# Reshaping a minibinder against a Bacillus YokE-like PH domain

The surface covered by this 68-residue helical minibinder was a stretch of β-strands and the loops beside them on a YokE-like PH domain-containing protein from Bacillus. It offered a methionine to pack around, several glutamines, a positively charged patch and a loop bearing leucines.

Target sequence, possibly one domain of the protein: MKNIKTAMTLVQSHLNENEIIENSLYGMFQYQVFGMGSQRKGILVATNERMCFYTKYLGSETFKVFNYAKINSIDVEKGLLTGKKIIFFHDGEREVMNLIEEGDLERFAVFVKEKIMILK

Starting binder: MKLSPMEQEAWEFVKANPDEFADFAREKGYTAEQLLVIFDKVEYLYKKEFTPKIQAAFAKAIIDQANN

All structures and outcomes here were computed, and none was measured in a laboratory.

In the starting design, binder Met6, Glu7, Tyr30 and Gln34 gathered around target Met36. The binder's third helix lay along the strands, where its Asp40 formed salt bridges with target Lys85 and Arg94. Binder Phe39, Glu43, Phe50, Gln55 and Ala59 covered the loop at target Leu80 and Leu81.

## 1. Glu33Asp

The Glu33Asp mutant was predicted to bind far more strongly than the starting design. In the binder's third helix, Glu33 had only packed against target Gln39, whereas aspartate also hydrogen-bonded to it. Being one methylene shorter probably placed the same carboxylate better against the glutamine's amide. The mutation was carried forward.

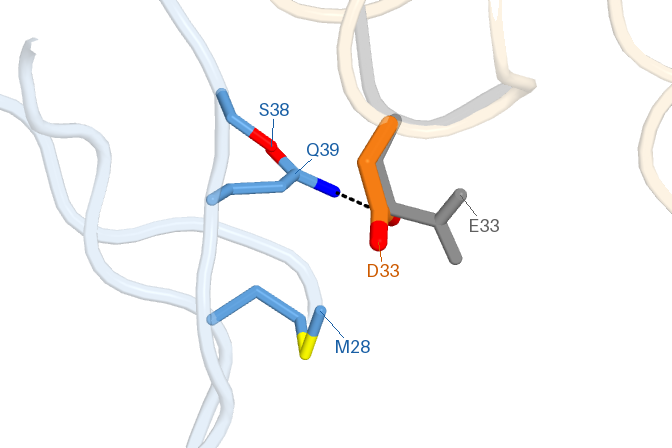
Glu33Asp near target Met28, Ser38 and Gln39, with the old side chain in gray, the new one in orange and target residues in blue. Here and below, any dashes link polar atoms that lie close in one sampled model; the discussion ignores those that don't recur across predictions.

## 2. Leu36Ser+Asp40Glu

Built from the best design so far, Leu36Ser+Asp40Glu was the weaker binder in the prediction. Binder Leu36 had rested against target Gln39, but the small serine only grazed it and target Gln30. Binder Glu40 kept the salt bridges and added packing against target Lys85 and Val96. Either the lost bulk or the longer acid could have been responsible, and neither was kept.

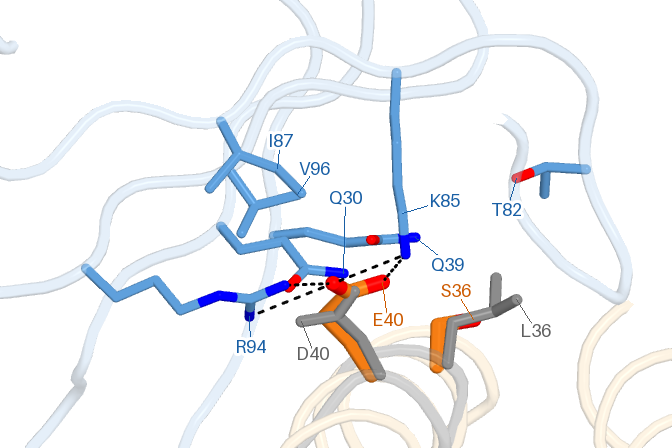
Leu36Ser+Asp40Glu with target Gln30, Gln39, Lys85, Arg94 and Val96.

## 3. Asp33Gly+Gln55Thr

Relative to the best design so far, Asp33Gly+Gln55Thr was expected to bind worse. Lacking a side chain, binder Gly33 lost the hydrogen bond and most of the packing with target Gln39. In the binder's fourth helix, Gln55 had spanned target Leu80 and Leu81, while the shorter threonine reached only Leu81. Both losses may have contributed.

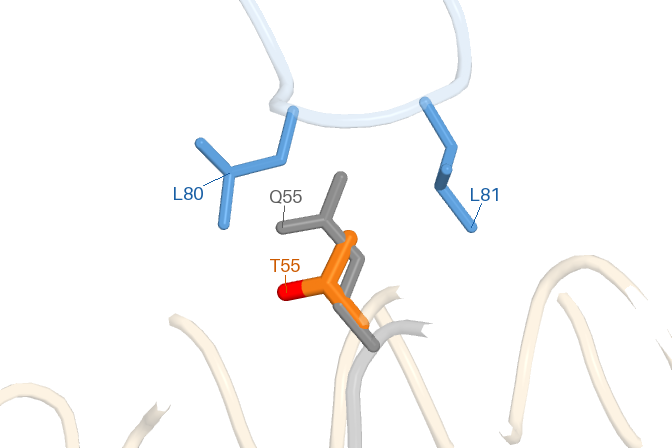
Gln55Thr beside target Leu80 and Leu81.

## 4. Glu7Leu

Swapped into the best design so far, Glu7Leu severely impaired predicted binding. Glu7, in the binder's first helix, had lain against target Met36 and hydrogen-bonded to the backbone of target Gly37. The mutant could not be placed reliably on the target. Leucine can pack against methionine, but its side chain cannot hydrogen-bond, which suggests that the polar contact helped locate this helix.

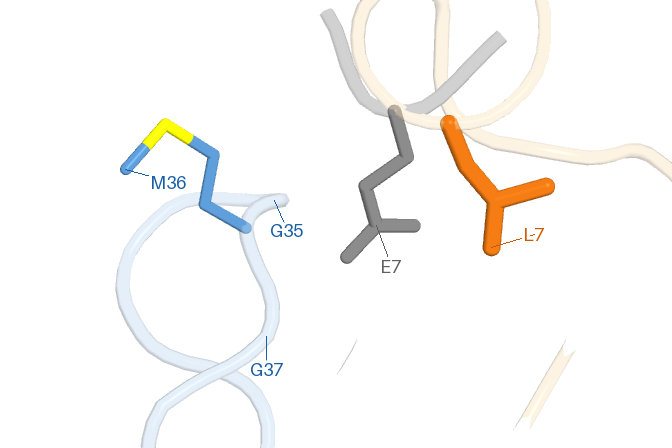
Glu7Leu with target Gly35, Met36 and Gly37.

## 5. Met6Phe+Gln34Asp

Met6Phe+Gln34Asp yielded a binder modelled to grip the target far less firmly than the best design so far. Binder Met6 and Gln34 had approached target Met36 from the first and third helices, and no dependable complex emerged once they were replaced. A rigid ring or a charged carboxylate might each fit poorly against that nonpolar side chain, but their effects were not separated.

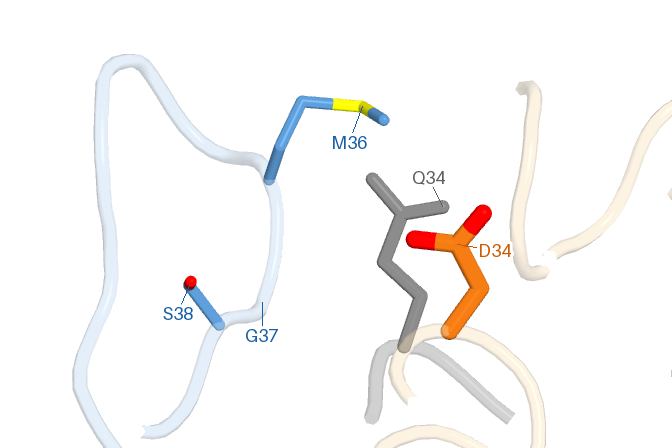
Gln34Asp near target Met36, Gly37 and Ser38.

## 6. Asp33Gly+Leu36Ile

When Asp33Gly+Leu36Ile was tried, computed binding dropped below that of the best design so far. Both binder positions faced target Gln39. Isoleucine packed there as leucine had, whereas glycine gave up the hydrogen bond and nearly all contact. Glycine was therefore the likelier cause, and the pair was set aside.

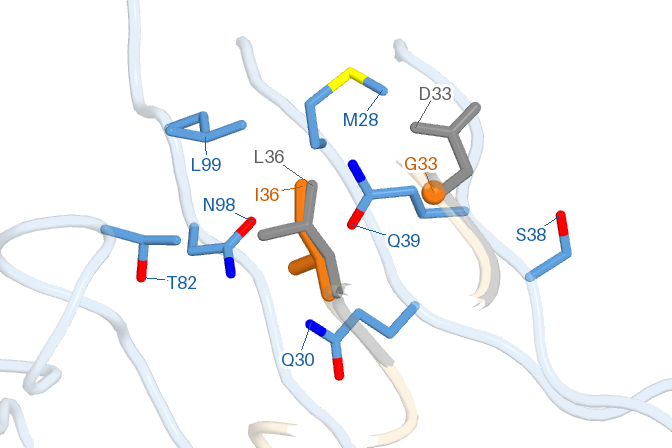
Asp33Gly+Leu36Ile with target Met28, Gln30, Ser38 and Gln39.

## 7. Asp33Leu+Glu43Asp

The Asp33Leu+Glu43Asp mutant was predicted to bind far less strongly than the best design so far. Binder Leu33 leaned on target Met28 and hydrogen-bonded to target Gln39 only through its own backbone. Binder Glu43 had reached target Leu80 and formed a salt bridge with target Lys85, but the shorter aspartate made no lasting contact. Binder Leu36 and Asp40 also lost their packing against target Gln39 and Gln30, respectively, suggesting a wider disturbance of the third helix.

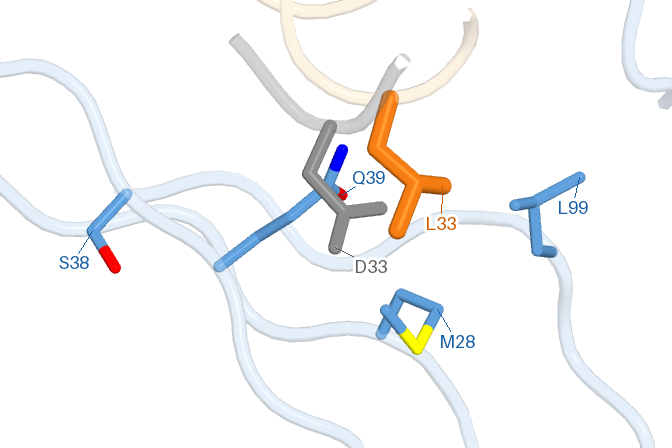
Asp33Leu among target Met28, Ser38, Gln39 and Leu99.

## 8. Leu36Phe+Val37Leu

Made from the best design so far, Leu36Phe+Val37Leu was by far the weaker predicted binder. Binder Leu36 had met target Gln39, while binder Val37 sat against target Gln30, Gly37 and Ser38. Both mutations added bulk where the helix lay close to the strands. Crowding is a plausible explanation, although the mutant gave no trustworthy arrangement in which to check it.

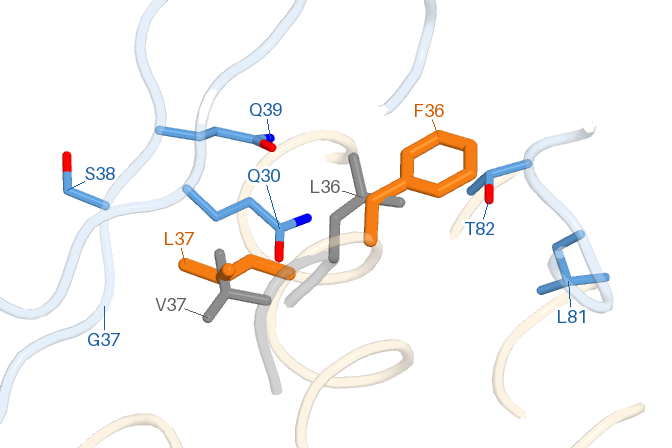
Leu36Phe+Val37Leu with target Gln30, Gly37, Ser38 and Gln39.

## 9. Glu7Asp+Asp40His

Compared with the best design so far, Glu7Asp+Asp40His was expected to bind much worse. Its position on the target was uncertain. Shortening binder Glu7 may have put the backbone of target Gly37 out of reach, while replacing binder Asp40 with histidine removed the negative charge facing target Lys85 and Arg94. Either could account for the decline.

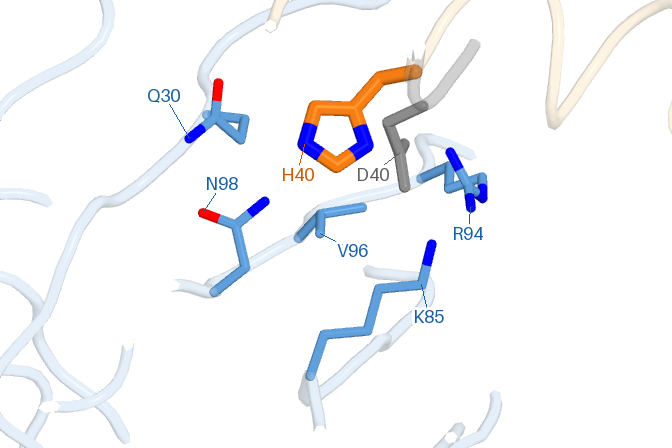
Asp40His with target Gln30, Lys85, Arg94 and Val96.

## 10. Tyr30Leu+Leu36Ile

Introduced into the best design so far, Tyr30Leu+Leu36Ile boosted predicted binding. Leu30, in a binder loop, packed against target Met36 as tyrosine had, and binder Ile36 retained the contact with target Gln39. The new aliphatic shapes may have fitted more comfortably, but the unchanged partners did not explain the gain. Both mutations were carried forward.

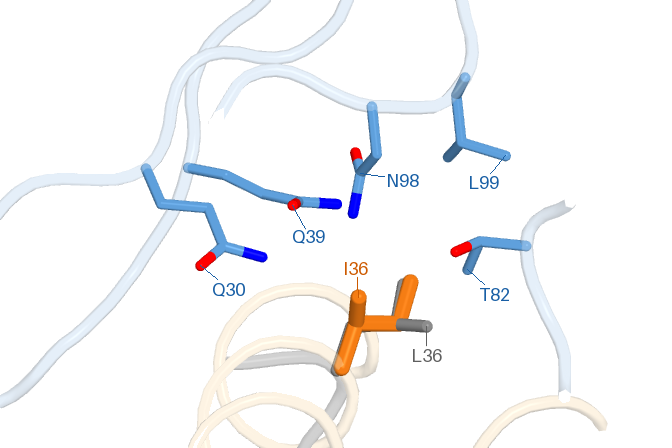
Leu36Ile near target Gln30, Gln39, Thr82 and Asn98.

## 11. Ala22Lys+Asp33Gly

Ala22Lys+Asp33Gly gave a binder computed to hold the target far less firmly than the best design so far. Position 22, in the binder's second helix, had no persistent target contact as either residue. Binder Gly33 again lost the hydrogen bond to target Gln39 and scarcely reached it. At target Met36, binder Ser4 came into contact while binder Leu30 fell away, hinting at a shift in how the binder sat.

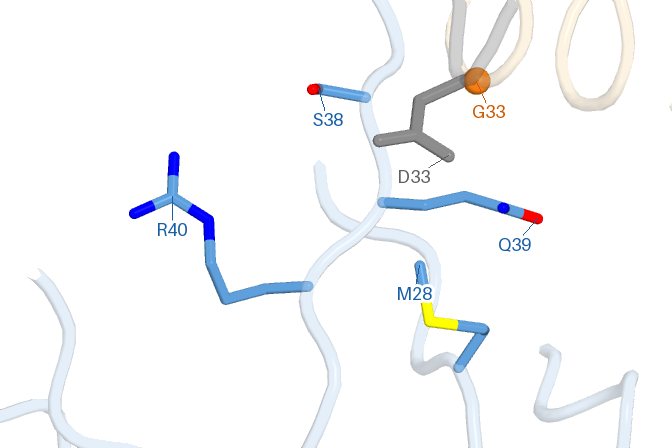
Asp33Gly with target Met28, Ser38, Gln39 and Arg40.

## 12. Met1Trp+Glu43Val

With Met1Trp+Glu43Val, modelled binding fell far below that of the best design so far. No convincing complex was obtained. Binder Met1 had only brushed target Arg94, whereas binder Glu43 had packed against target Leu80 and paired with target Lys85. Losing that long acidic side chain seems the likelier cause, though a bulky terminal tryptophan may also have interfered.

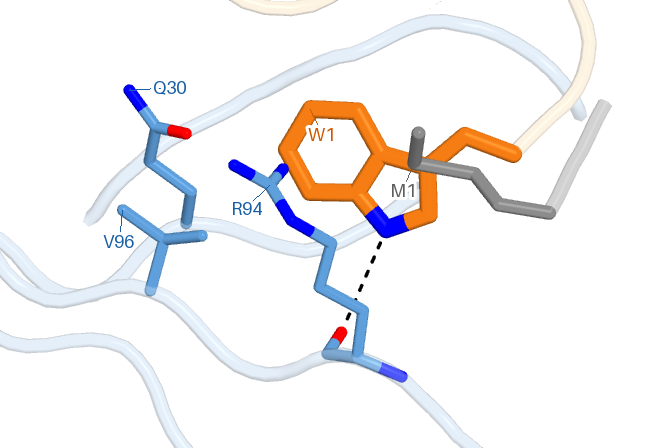
Met1Trp near target Gln30, Arg94 and Val96.

## 13. Asp33Gln+Phe39Leu

The Asp33Gln+Phe39Leu mutant was predicted to bind about as strongly as the best design so far. Binder Gln33 packed against target Gln39 without the hydrogen bond. Binder Leu39 kept phenylalanine's contact with target Leu81, but both it and binder Gln55 lost target Leu80, while binder Asp40 gained target Val96. A cost from one mutation may have offset a benefit from the other. The pair was not adopted.

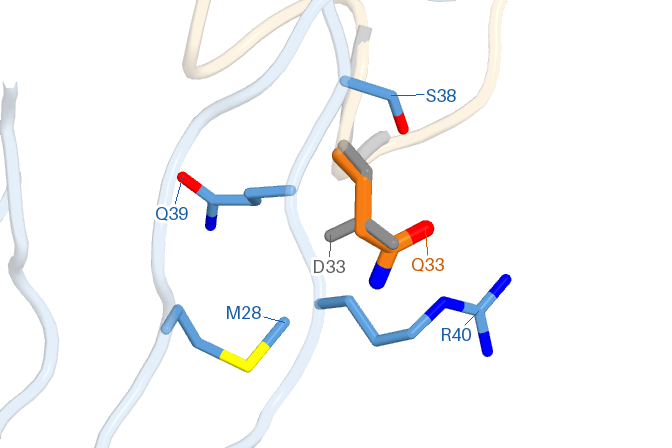
Asp33Gln with target Met28, Ser38, Gln39 and Arg40.

## 14. Asp33Gly

Derived from the best design so far, Asp33Gly was a much weaker binder in the prediction. The hydrogen bond to target Gln39 disappeared, along with most of the packing. With no accompanying mutation, this loss could be assigned to binder position 33. Glycine's flexibility may have added to it by making the third helix less stable.

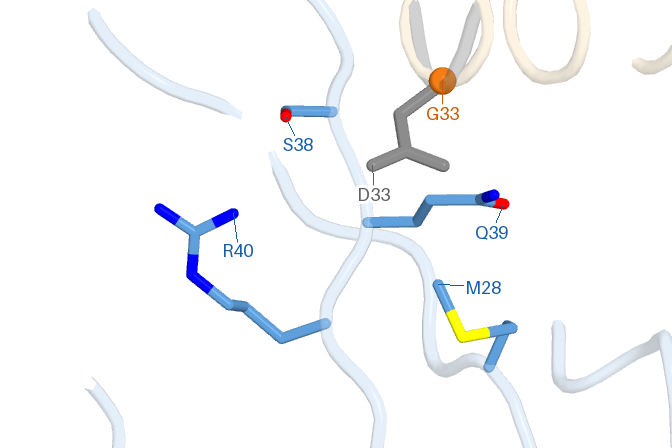
Asp33Gly beside target Met28, Ser38, Gln39 and Arg40.

## 15. Phe39Leu+Phe50Ile

Relative to the best design so far, Phe39Leu+Phe50Ile was expected to bind better. Binder Phe39 had touched target Leu80 and Leu81, whereas leucine met only Leu81. In a binder loop, Ile50 kept the contact with target Leu80.

Elsewhere, binder Lys41 gained a hydrogen bond to target Gln32, and binder Asp40 and Tyr44 gained packing against target Val96 and Phe89, respectively, although binder Leu30 left target Met36. The smaller side chains may have let the third helix settle better onto the strands. Both mutations were carried forward.

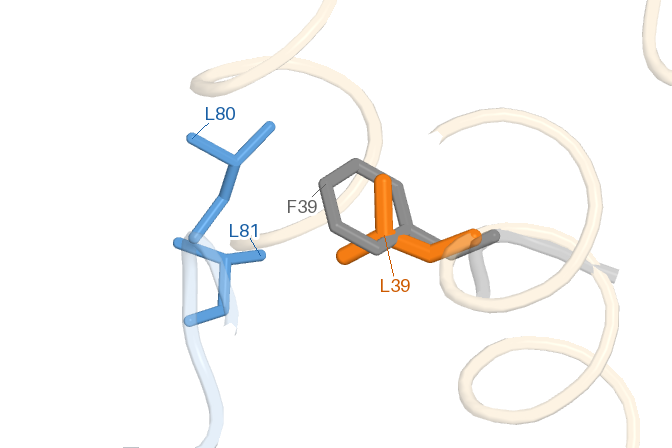
Phe39Leu beside target Leu80 and Leu81.

## 16. Ser4Ala+Ala59Pro

Placed in the best design so far, Ser4Ala+Ala59Pro greatly impaired computed binding. Ser4, in the binder's opening loop, had touched target Met36, and binder Ala59 had rested on target Leu81. The mutant's contacts could not be assigned with confidence. Proline lacks the backbone amide hydrogen that helices rely on and may have distorted the fourth helix, but it was not tested alone.

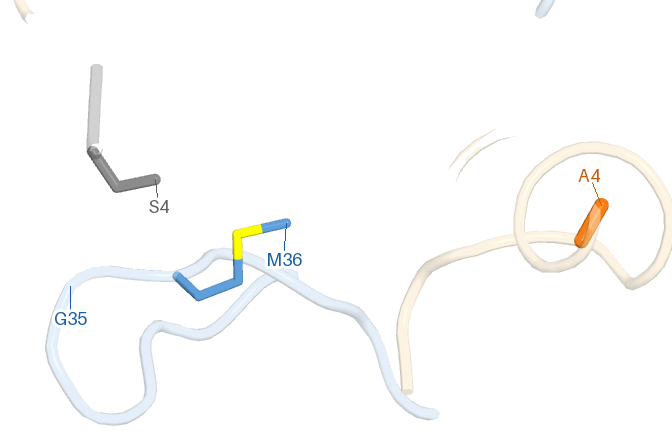
Ser4Ala near target Gly35 and Met36, with the mutant laid onto the earlier design's pose.

## 17. Asp40Val

Asp40Val produced a binder predicted to grip far less firmly than the best design so far. Binder Asp40 had packed against target Gln30 and Val96 while forming salt bridges with target Lys85 and Arg94. With valine, no reliable binding mode was found. This basic patch probably needs an acidic partner, a reading consistent with the earlier histidine mutant.

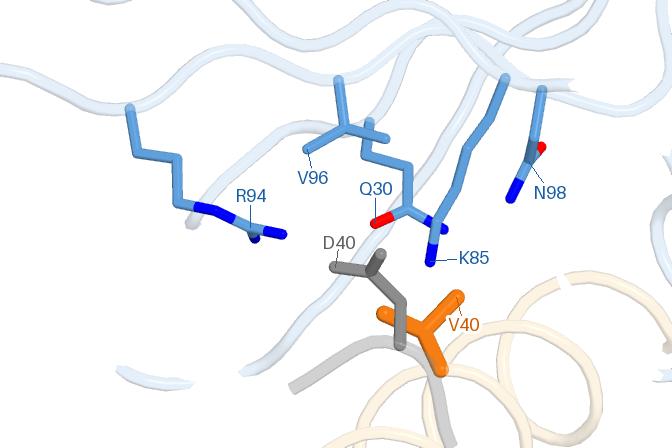
Asp40Val among target Gln30, Lys85, Arg94 and Val96.

## 18. Glu43Arg

When Glu43Arg was tried in the best design so far, modelled binding dropped steeply. Binder Glu43 had packed against target Gly79 and Leu80, hydrogen-bonded to the latter's backbone and formed a salt bridge with target Lys85. The mutant's placement was unresolved, but arginine would plausibly repel that lysine. Together with the aspartate and valine mutants, this suggested that both charge and reach mattered.

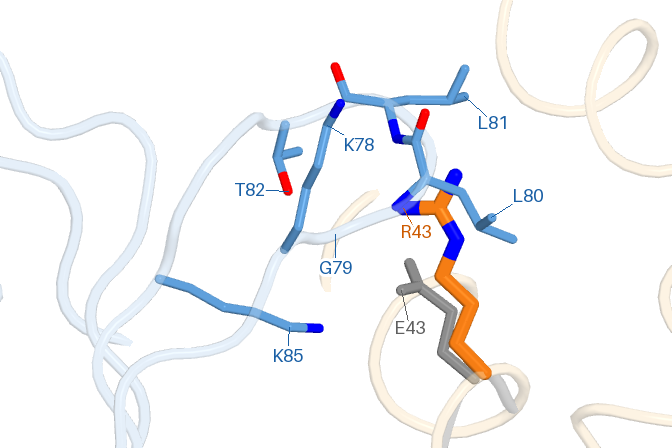
Glu43Arg near target Gly79, Leu80 and Lys85, with the mutant laid onto the earlier design's pose.

## 19. Gln55Glu

The Gln55Glu mutant was computed to bind about as strongly as the best design so far. Binder Glu55 still packed against target Leu80 and Leu81 but lacked glutamine's hydrogen bond to the Leu80 backbone. Binder Lys41 lost its bond to target Gln32, while binder Leu30 regained target Met36. Packing by a similarly sized side chain may have been sufficient here. Glutamine was retained.

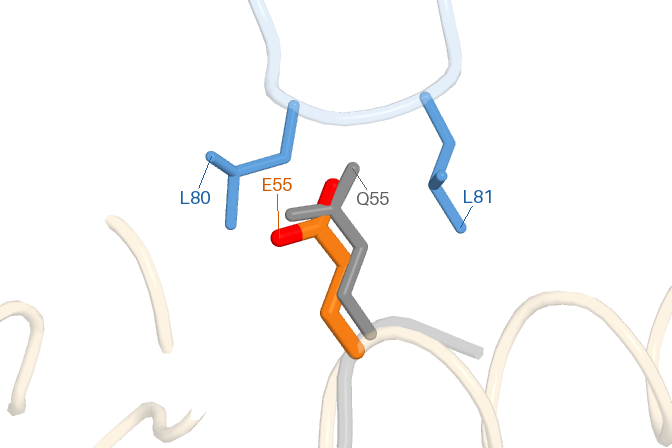
Gln55Glu beside target Leu80 and Leu81.

## What the target wants from a binder

The best design overall was mutant 15, which carried Tyr30Leu+Glu33Asp+Leu36Ile+Phe39Leu+Phe50Ile. It had a confidently modelled interface and was predicted to bind far better than the start.

Final binder: MKLSPMEQEAWEFVKANPDEFADFAREKGLTADQLIVILDKVEYLYKKEITPKIQAAFAKAIIDQANN

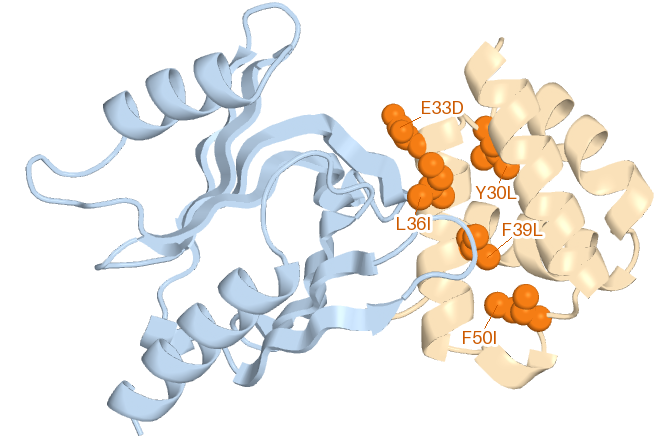
The final complex, with the target in pale blue, the binder in pale orange and side chains that differ from the start as orange spheres.

The predictions favored an interface carried by acids along the binder's third helix: Asp33 at target Gln39, Asp40 at target Lys85 and Arg94, and Glu43 reaching both target Lys85 and the Leu80 backbone. In the binder's first helix, they favored Glu7, hydrogen-bonded to the backbone of target Gly37.

Around these polar contacts, they favored moderately sized nonpolar side chains on the binder: Leu30 with Ile36, and Leu39 with Ile50, each benefit shown only as a pair. The preferred binder also kept Val37 against the strands, Met6 and Gln34 around target Met36, and Ala59 against target Leu81. Glutamine and glutamate served about equally at binder position 55.

The clearest things to avoid in the binder, by these predictions, were glycine or the longer glutamate at 33, a nonpolar replacement for the acid at 7 or 40, and a positive charge at 43. Extra bulk at 36 and 37 and proline in the fourth helix also appeared unfavorable, though only on the evidence of paired mutations.